# Designing a minibinder against elongation factor Ts

Target, elongation factor Ts from Chloroflexota: MAEITAKQIKELRDSTGAGIMDAKKALEESEGNVDKAVELLTAKGLASVEKRSGRATENGIVESYIHTGGRIGSIVQLSCETDFVARTDDFTKCAKEIAMQVAAMNPKAISKDDDNDLSDDEILESQAYIRDASKTVGEVVKELSAKVGENIVIMKIHRFEIGS

Starting binder: ENEFIEIFFAGLKALKKVFEVFGDDVEGFDGKYESLDDIIDLIKEYPEYKETADEMKKTLKKLVNAKNAKEKIKYIDKLLELVEKMQKQ

Backbone model:
């Protein structure tokens, strides 16, 4: 079994934008061949996600998280193209996880396009995902989009905290 | 400038915020400590960071074994100090 190095992972991430563990997995599946790993990631994820990113998302789910004790909570609108995807476990679980992320991290904006002065910590999609530090929230959304074959957008967030 | 250090730093800040905001009541949250360990291994491949990465591994074990949010934040802060040391090199 080929040992995948940090240099190979960095090279693949530089060319594809993939998350660390996705890049590592692609290199493992390609037996260390960077060109094949790039082709794998491009064919499966980046090209398909980018093609879909302009599609209208008129379906989705509103999901919430209320933290134990009832003093912190959030509501998130996660949007997708069809009602079929909106009803899947993958989609609804993702919406719940994003709601938990919002409750914990108190982002000021959803994406970088909304405000150029905010730090990565203050932008939801740029935040490290609290379930897996190797991914950003934006990467989690892109992975879901690739898996279900639809454009997926975090459309709205609201956070509530007692005393604020 | 090393992307793995930056990613590790962002993960530590997120984890710290979880414990600051949720305290000990983090039911259903596991923090994905194994991903942090894997990222340290990648950082360790850079010779200039090897000694500091070894210290980070020891500190991460203490973080994993810490019994409450206050203790976990203590070890996260130690990890953040080590990251800052590497970023100054």
């Amino acid at each position: 079994m080929a040992e995948i190095t940090a240099k190979q992972i960095k090279e693949l991430r530089d060319s594809t934008g993939a998350g660390i563990m996705d890049a590592k997995k692609a290199l493992e599946e390609s037996e260390g061949n960077v060109d094949k790993a790039v082709e794998l990631l491009t064919a499966k994820g980046l090209a398909s996600v980018e093609k879909r990113s302009g599609r209208a998302t008129e379906n989705g789910i509103v999901e919430s998280y209320i933290h134990t004790g009832g003093r912190i909570g959030s509501i998130v609108q996660l949007s997708c193209e069809t009602d079929f995807v909106a009803r899947t476990d993958d989609f609804t679980k993702c919406a719940k996880e994003i709601a938990m992320q919002v409750a914990a991290m108190n982002p000021k904006a959803i994406s970088k396009d909304d405000d150029n002065d905010l730090s990565d910590d203050e932008i939801l999609e740029s935040q490290a995902y609290i379930r897996d530090a190797s991914k950003t929230v934006g990467e989690v959304v892109k992975e879901l989009s690739a898996k279900v074959g639809e454009n997926i957008v975090i459309m709205k967030i609201h956070r509530f905290e007692i005393g604020s | 400038e090393n992307e793995f250090i930056e990613i590790f730093f962002a993960g530590l800040k997120a984890l710290k915020k979880v414990f600051e905001v949720f305290g000990d009541d983090v039911e259903g949250f596991d923090g994905k400590y194994e991903s942090l360990d894997d990222i340290i291994d990648l950082i360790k491949e850079y010779p200039e960071y090897k000694e500091t990465a070894d210290e980070m591994k020891k500190t991460l074990k203490k973080l994993v074994n810490a019994k409450n949010a206050k203790e976990k934040i203590k070890y996260i802060d130690k990890l953040l100090e080590l990251v800052e040391k590497m970023q100054k090199q």

All structures and outcomes here are computed predictions, not laboratory measurements.

## Step 1: V18M + F22M

In the binder's first helix, V18 rests on target I130, while F22 sits among target Y65, H67, M100, A103 and A104. The double mutant is a poorer predicted binder, so the starting design remains the template, the design on which new mutations are made.

M18 adds contact with target A104, and M22 gains a backbone hydrogen bond to H67 but loses A103. A flexible methionine may fill this pocket less well than an aromatic ring, though the mutations cannot be judged separately.

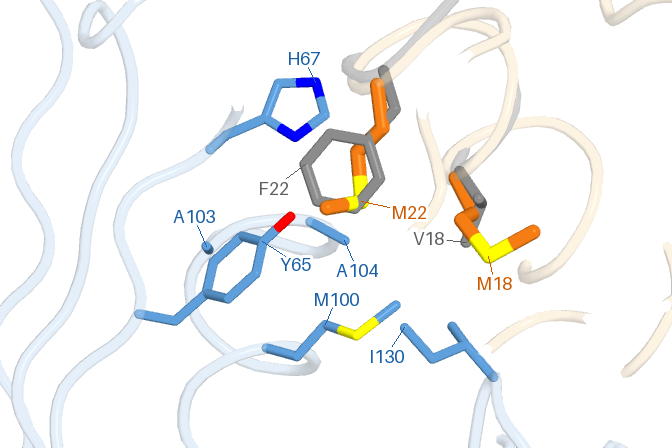
V18M + F22M by target Y65, H67, M100, A103, A104 and I130, with old side chains gray, new ones orange and target residues blue. In every panel, a dashed line is a polar contact in that particular model; the text counts only contacts that most of the models share.

## Step 2: E3R

Binder E3, early in helix 1, touches target K10, forms a salt bridge with R13 and lies near the acidic D14. Reversing its charge is predicted to impair binding, and the template stays.

R3 now pairs with target D14 but sits close to R13. Repulsion from the basic side chains probably outweighs the new salt bridge.

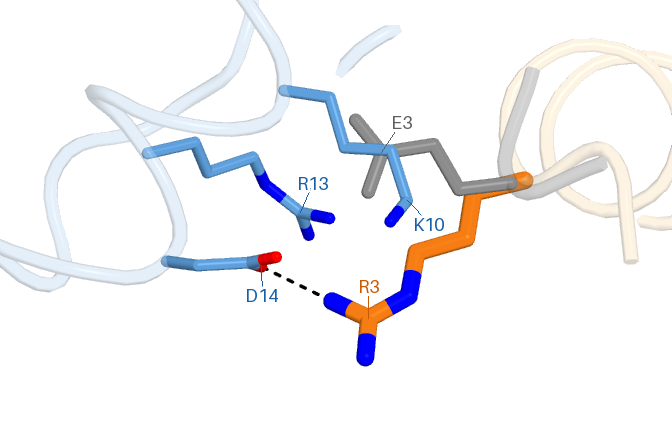
E3R beside target K10, R13 and D14.

## Step 3: E3L

The same glutamate, partner of target R13, becomes leucine. Predicted binding is essentially unchanged, and the mutation is not kept.

L3 leans on target A6 instead of K10 and R13. The salt bridge seems dispensable, perhaps because nonpolar contact and relief from D14's charge compensate.

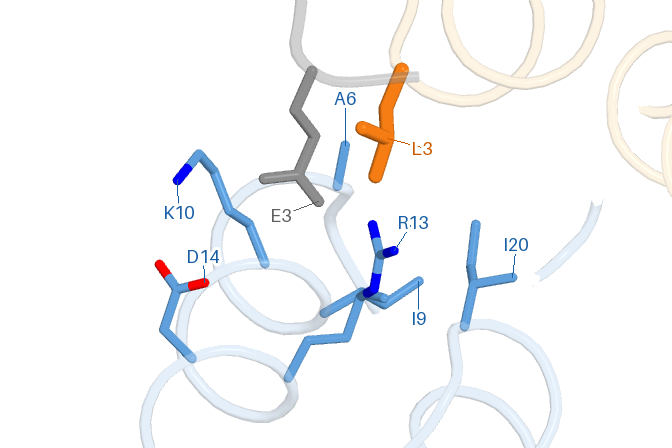
E3L near target A6, K10, R13 and D14.

## Step 4: E3I + K17R

Binder E3, against target K10 and R13, changes together with K17, which lies on target M105 farther along helix 1. This design is expected to be a stronger binder and becomes the template.

I3 contacts target A6, K10 and I20. R17 keeps M105 and hydrogen-bonds to the backbone of target A104, despite the nearby R159. The nonpolar packing, the hydrogen bond or both could explain the gain.

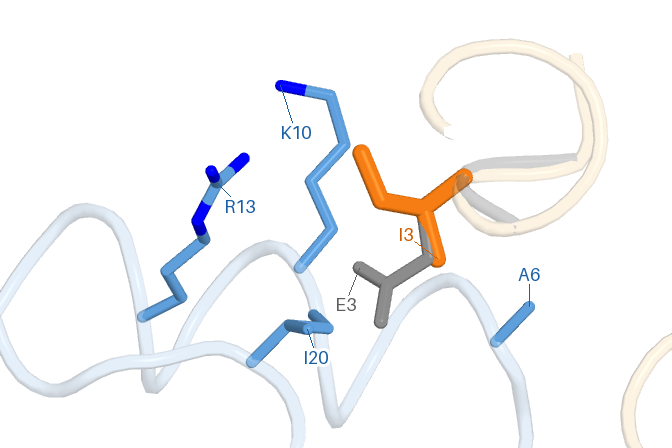
E3I by target A6, K10, R13 and I20, with the old binder laid onto the new pose.

## Step 5: K32M

Binder K32, in helix 2, runs along the target loop from I130 to A133, hydrogen-bonding to the backbones of Y129 and R131. Methionine is predicted to improve binding and is carried forward.

M32 loses the bond to target Y129 but retains I130, R131, A133 and the backbone pairing. It plausibly helps by preserving packing while removing a positive charge beside target R131.

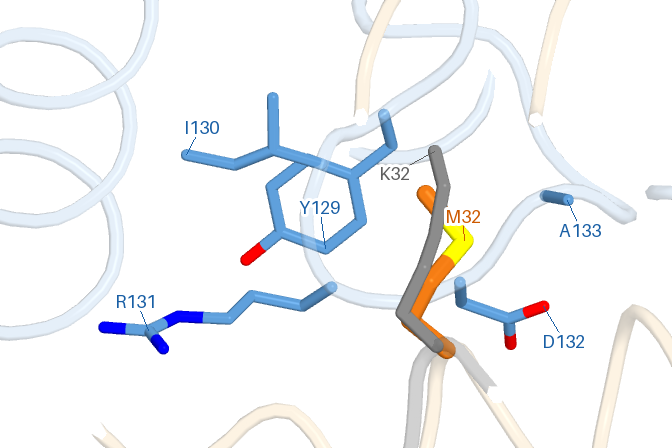
K32M against target Y129 through A133.

## Step 6: F29M + I39L

Binder F29, in the loop after helix 1, touches target I130 and R131, and I39 in helix 2 touches target A133. The pair makes little difference to predicted binding, so the template stands.

M29 only grazes the target loop, while L39 meets target M21. A loss and a gain may cancel, or neither may matter much.

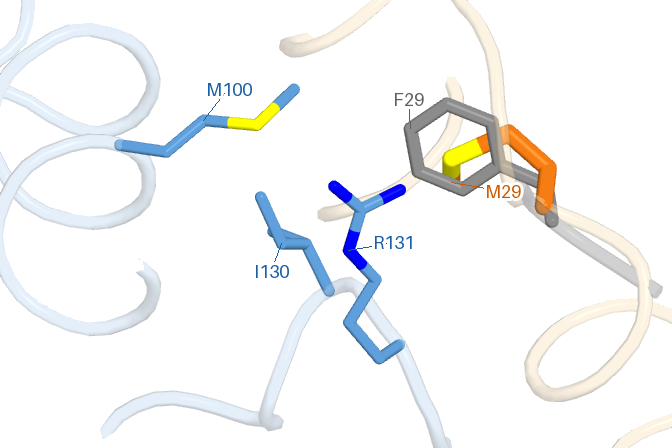
F29M near target M100, I130 and R131.

## Step 7: M32H + Q87K

Binder M32 lies on target I130, R131 and A133, whereas Q87 in helix 4 has no lasting contact. The variant is expected to bind about as well as the template and is set aside.

H32 adds hydrogen bonds to the target backbone at Y129, I130 and A133, which may merely repay the cost of shedding water. Histidine is mostly neutral, consistent with this site preferring an uncharged residue.

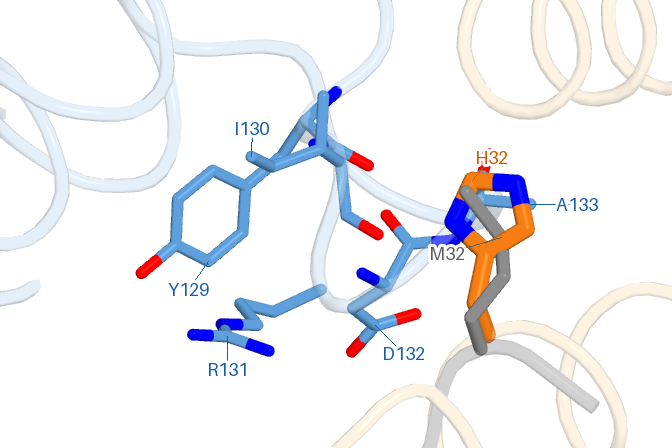
M32H alongside target Y129 through A133.

## Step 8: A10Y + E20Q + I39L + L42S

In helix 1, binder A10 only brushes target A128, and E20 has no stable partner. In helix 2, I39 touches target A133, and L42 touches target M21 and K24. The combination is a better predicted binder, and all four mutations enter the template.

Y10 reaches target D121, Q20 stays unengaged, L39 keeps target A133, and S42 keeps only K24. Binder I3 also gains target I20, and F4 gains I9 and M21. The tyrosine or this closer seating of helix 1 may contribute, but no single mutation can take the credit.

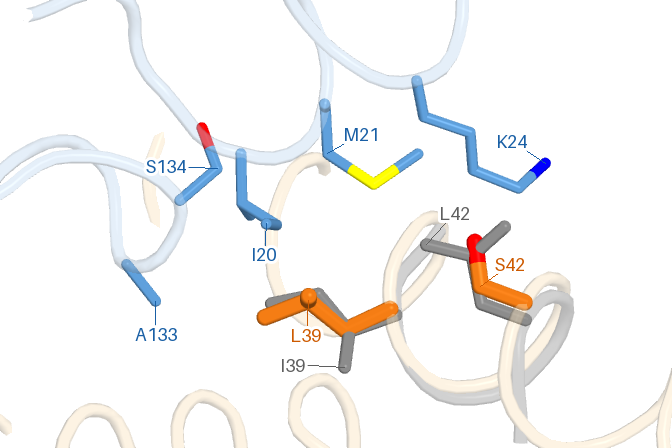
I39L + L42S near target I20, M21, K24, A133 and S134.

## Step 9: L39F

Binder L39, resting on target A133, becomes aromatic. The result is expected to be a weaker binder, so leucine stays.

F39 adds target M21 and S134, but binder S35 loses its hydrogen bond to A133, and M32 its packing against R131. The larger ring probably disturbs how helix 2 sits on the target loop.

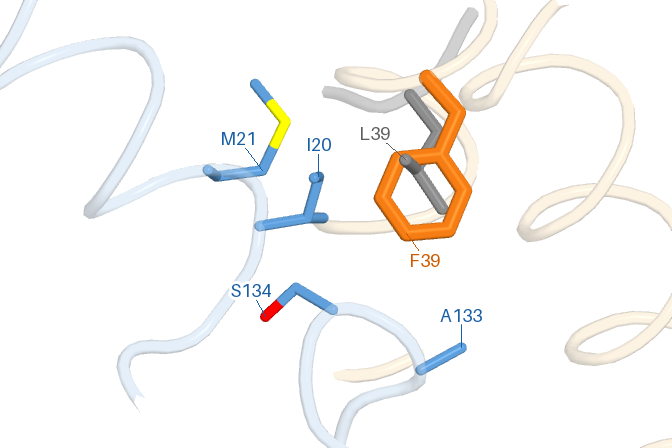
L39F by target I20, M21, A133 and S134.

## Step 10: S42A

Binder S42, which contacts target K24, loses its hydroxyl. Predicted binding holds level, and the template keeps serine.

A42 touches both target M21 and K24. The hydroxyl appears unnecessary, with either small side chain fitting here.

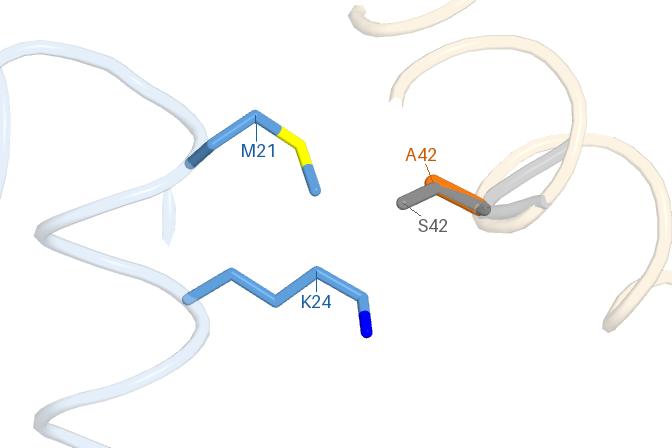
S42A beside target M21 and K24.

## Step 11: E27D + M32Y + L36F + Y46R

Binder loop residue E27 makes a backbone hydrogen bond to target R131. M32 covers target I130, R131 and A133, L36 also meets A133, and Y46, after helix 2, skims target A6. These mutations are predicted to impair binding severely and are discarded.

D27 and F36 keep their partners, and R46 has none. Y32 still lies on the loop but loses the backbone pairing with target R131. Aromatic bulk at 32 and 36 may crowd this loop, although neither mutation is tested alone.

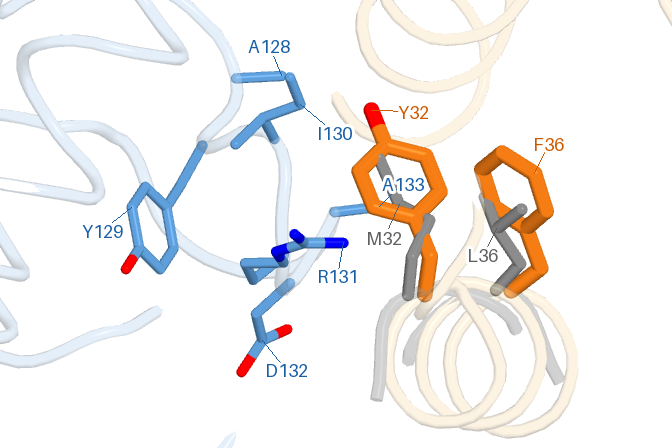
M32Y + L36F against target A128 through A133.

## Step 12: I3E + M32K + D38E + L39I

Three binder positions revert: I3, on target K10 and I20; M32, on target I130, R131 and A133; and L39, on target A133. D38 in helix 2, scarcely reaching target M21, lengthens. This is a far poorer predicted binder, and the template is retained.

E3 regains its salt bridge with target R13, K32 holds only R131, E38 remains marginal, and I39 adds target S134. Undoing step 5 likely accounts for part of the loss.

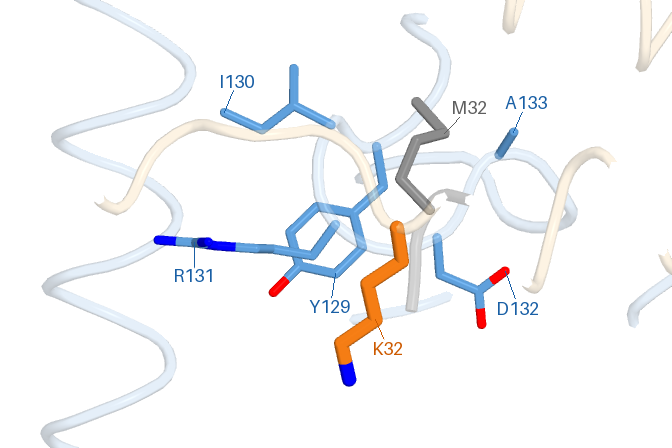
M32K next to target Y129 through A133.

## Step 13: Y10K + F22L + M32L + S42L

Binder Y10 touches target D121, F22 fills the pocket around target Y65, M32 lies along the R131 loop, and S42 meets target K24. The variant is expected to be a weaker binder and is not adopted.

Binder K10 forms a salt bridge with target D120, L32 preserves the loop contacts, and L42 adds target M21. L22, however, loses target Y65, M100 and A103. An underfilled pocket is a plausible cause, though the other mutations may share the blame.

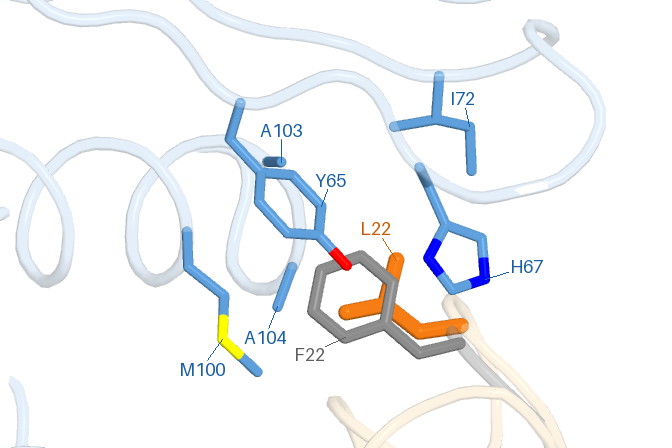
F22L among target Y65, H67, I72, M100, A103 and A104.

## Step 14: I3P + F22D + F29D + L36M

Binder I3 contacts target K10 and I20, F22 occupies the Y65 pocket, F29 touches target I130 and R131, and L36 meets target A133. Changing all four is predicted to impair binding greatly, so none is kept.

The binder can no longer be placed reliably, leaving its contacts unknown. Aspartates would put charge where aromatic rings make nonpolar contact, and proline may distort the start of helix 1.

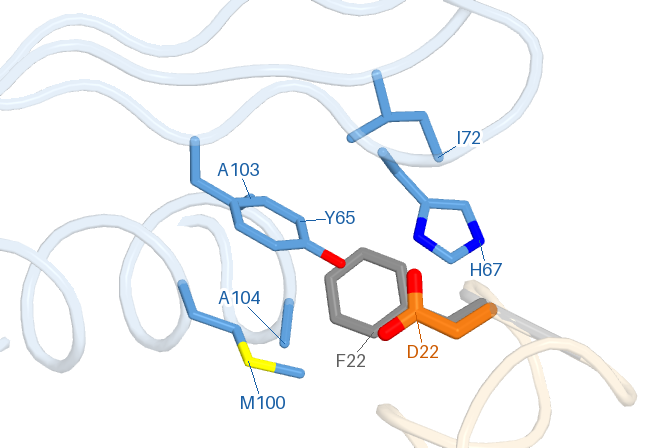
F22D by target Y65, H67, M100 and A104, with the variant laid onto the template's pose.

## Step 15: A14F + S42W

Two small binder residues grow: A14 in helix 1, facing target M105, and S42, facing target K24. The design is expected to be a much weaker binder, and the template is unchanged.

F14 reaches target Q101, M105, Y129 and I130, and W42 covers M21 and K24. Yet binder F4 loses target M21, V21 loses I72, and M32 no longer packs against R131. One or both rings may wedge the surfaces apart.

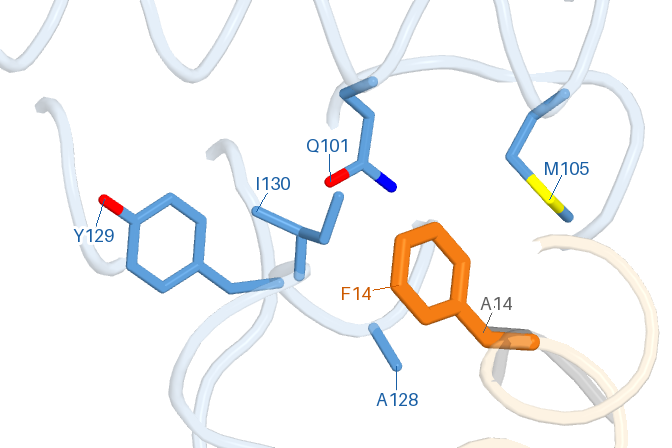
A14F near target Q101, M105, A128, Y129 and I130.

## The resulting design

The best design comes from step 8 and is a far better predicted binder than the start, with a confidently modelled interface. It carries E3I + A10Y + K17R + E20Q + K32M + I39L + L42S.

Final binder: ENIFIEIFFYGLKALKRVFQVFGDDVEGFDGMYESLDDLIDSIKEYPEYKETADEMKKTLKKLVNAKNAKEKIKYIDKLLELVEKMQKQ

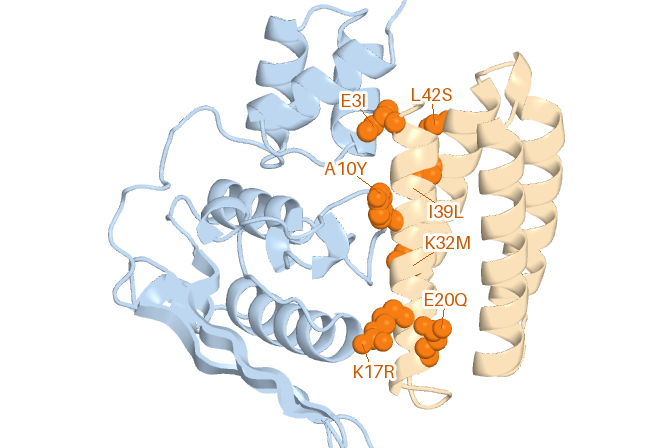
The final complex, with the target pale blue, the binder pale orange and side chains that differ from the start as orange spheres.

## What this target wants

Along binder helix 1, the predictions favor nonpolar I3, F4 and I7 around target I20, and aromatic F22 in the pocket lined by target Y65, H67 and M100. Between them, binder Y10 and K13 meet target D121, and R17 bonds to the backbone of target A104, though their individual contributions are untested.

Against the target loop from I130 to A133, they favor backbone hydrogen bonds, packing from binder F29 and L36, and an uncharged residue at 32, where methionine gives the only gain traced to one mutation. Position 39 suits an aliphatic side chain, and 42 accepts serine or alanine.

They disfavor positive charge at binder positions 3 and 32, and phenylalanine at 39. Combined mutations also argue, less directly, against replacing F22 or adding large rings at 14, 32, 36 and 42, where extra local contact can cost the fit elsewhere.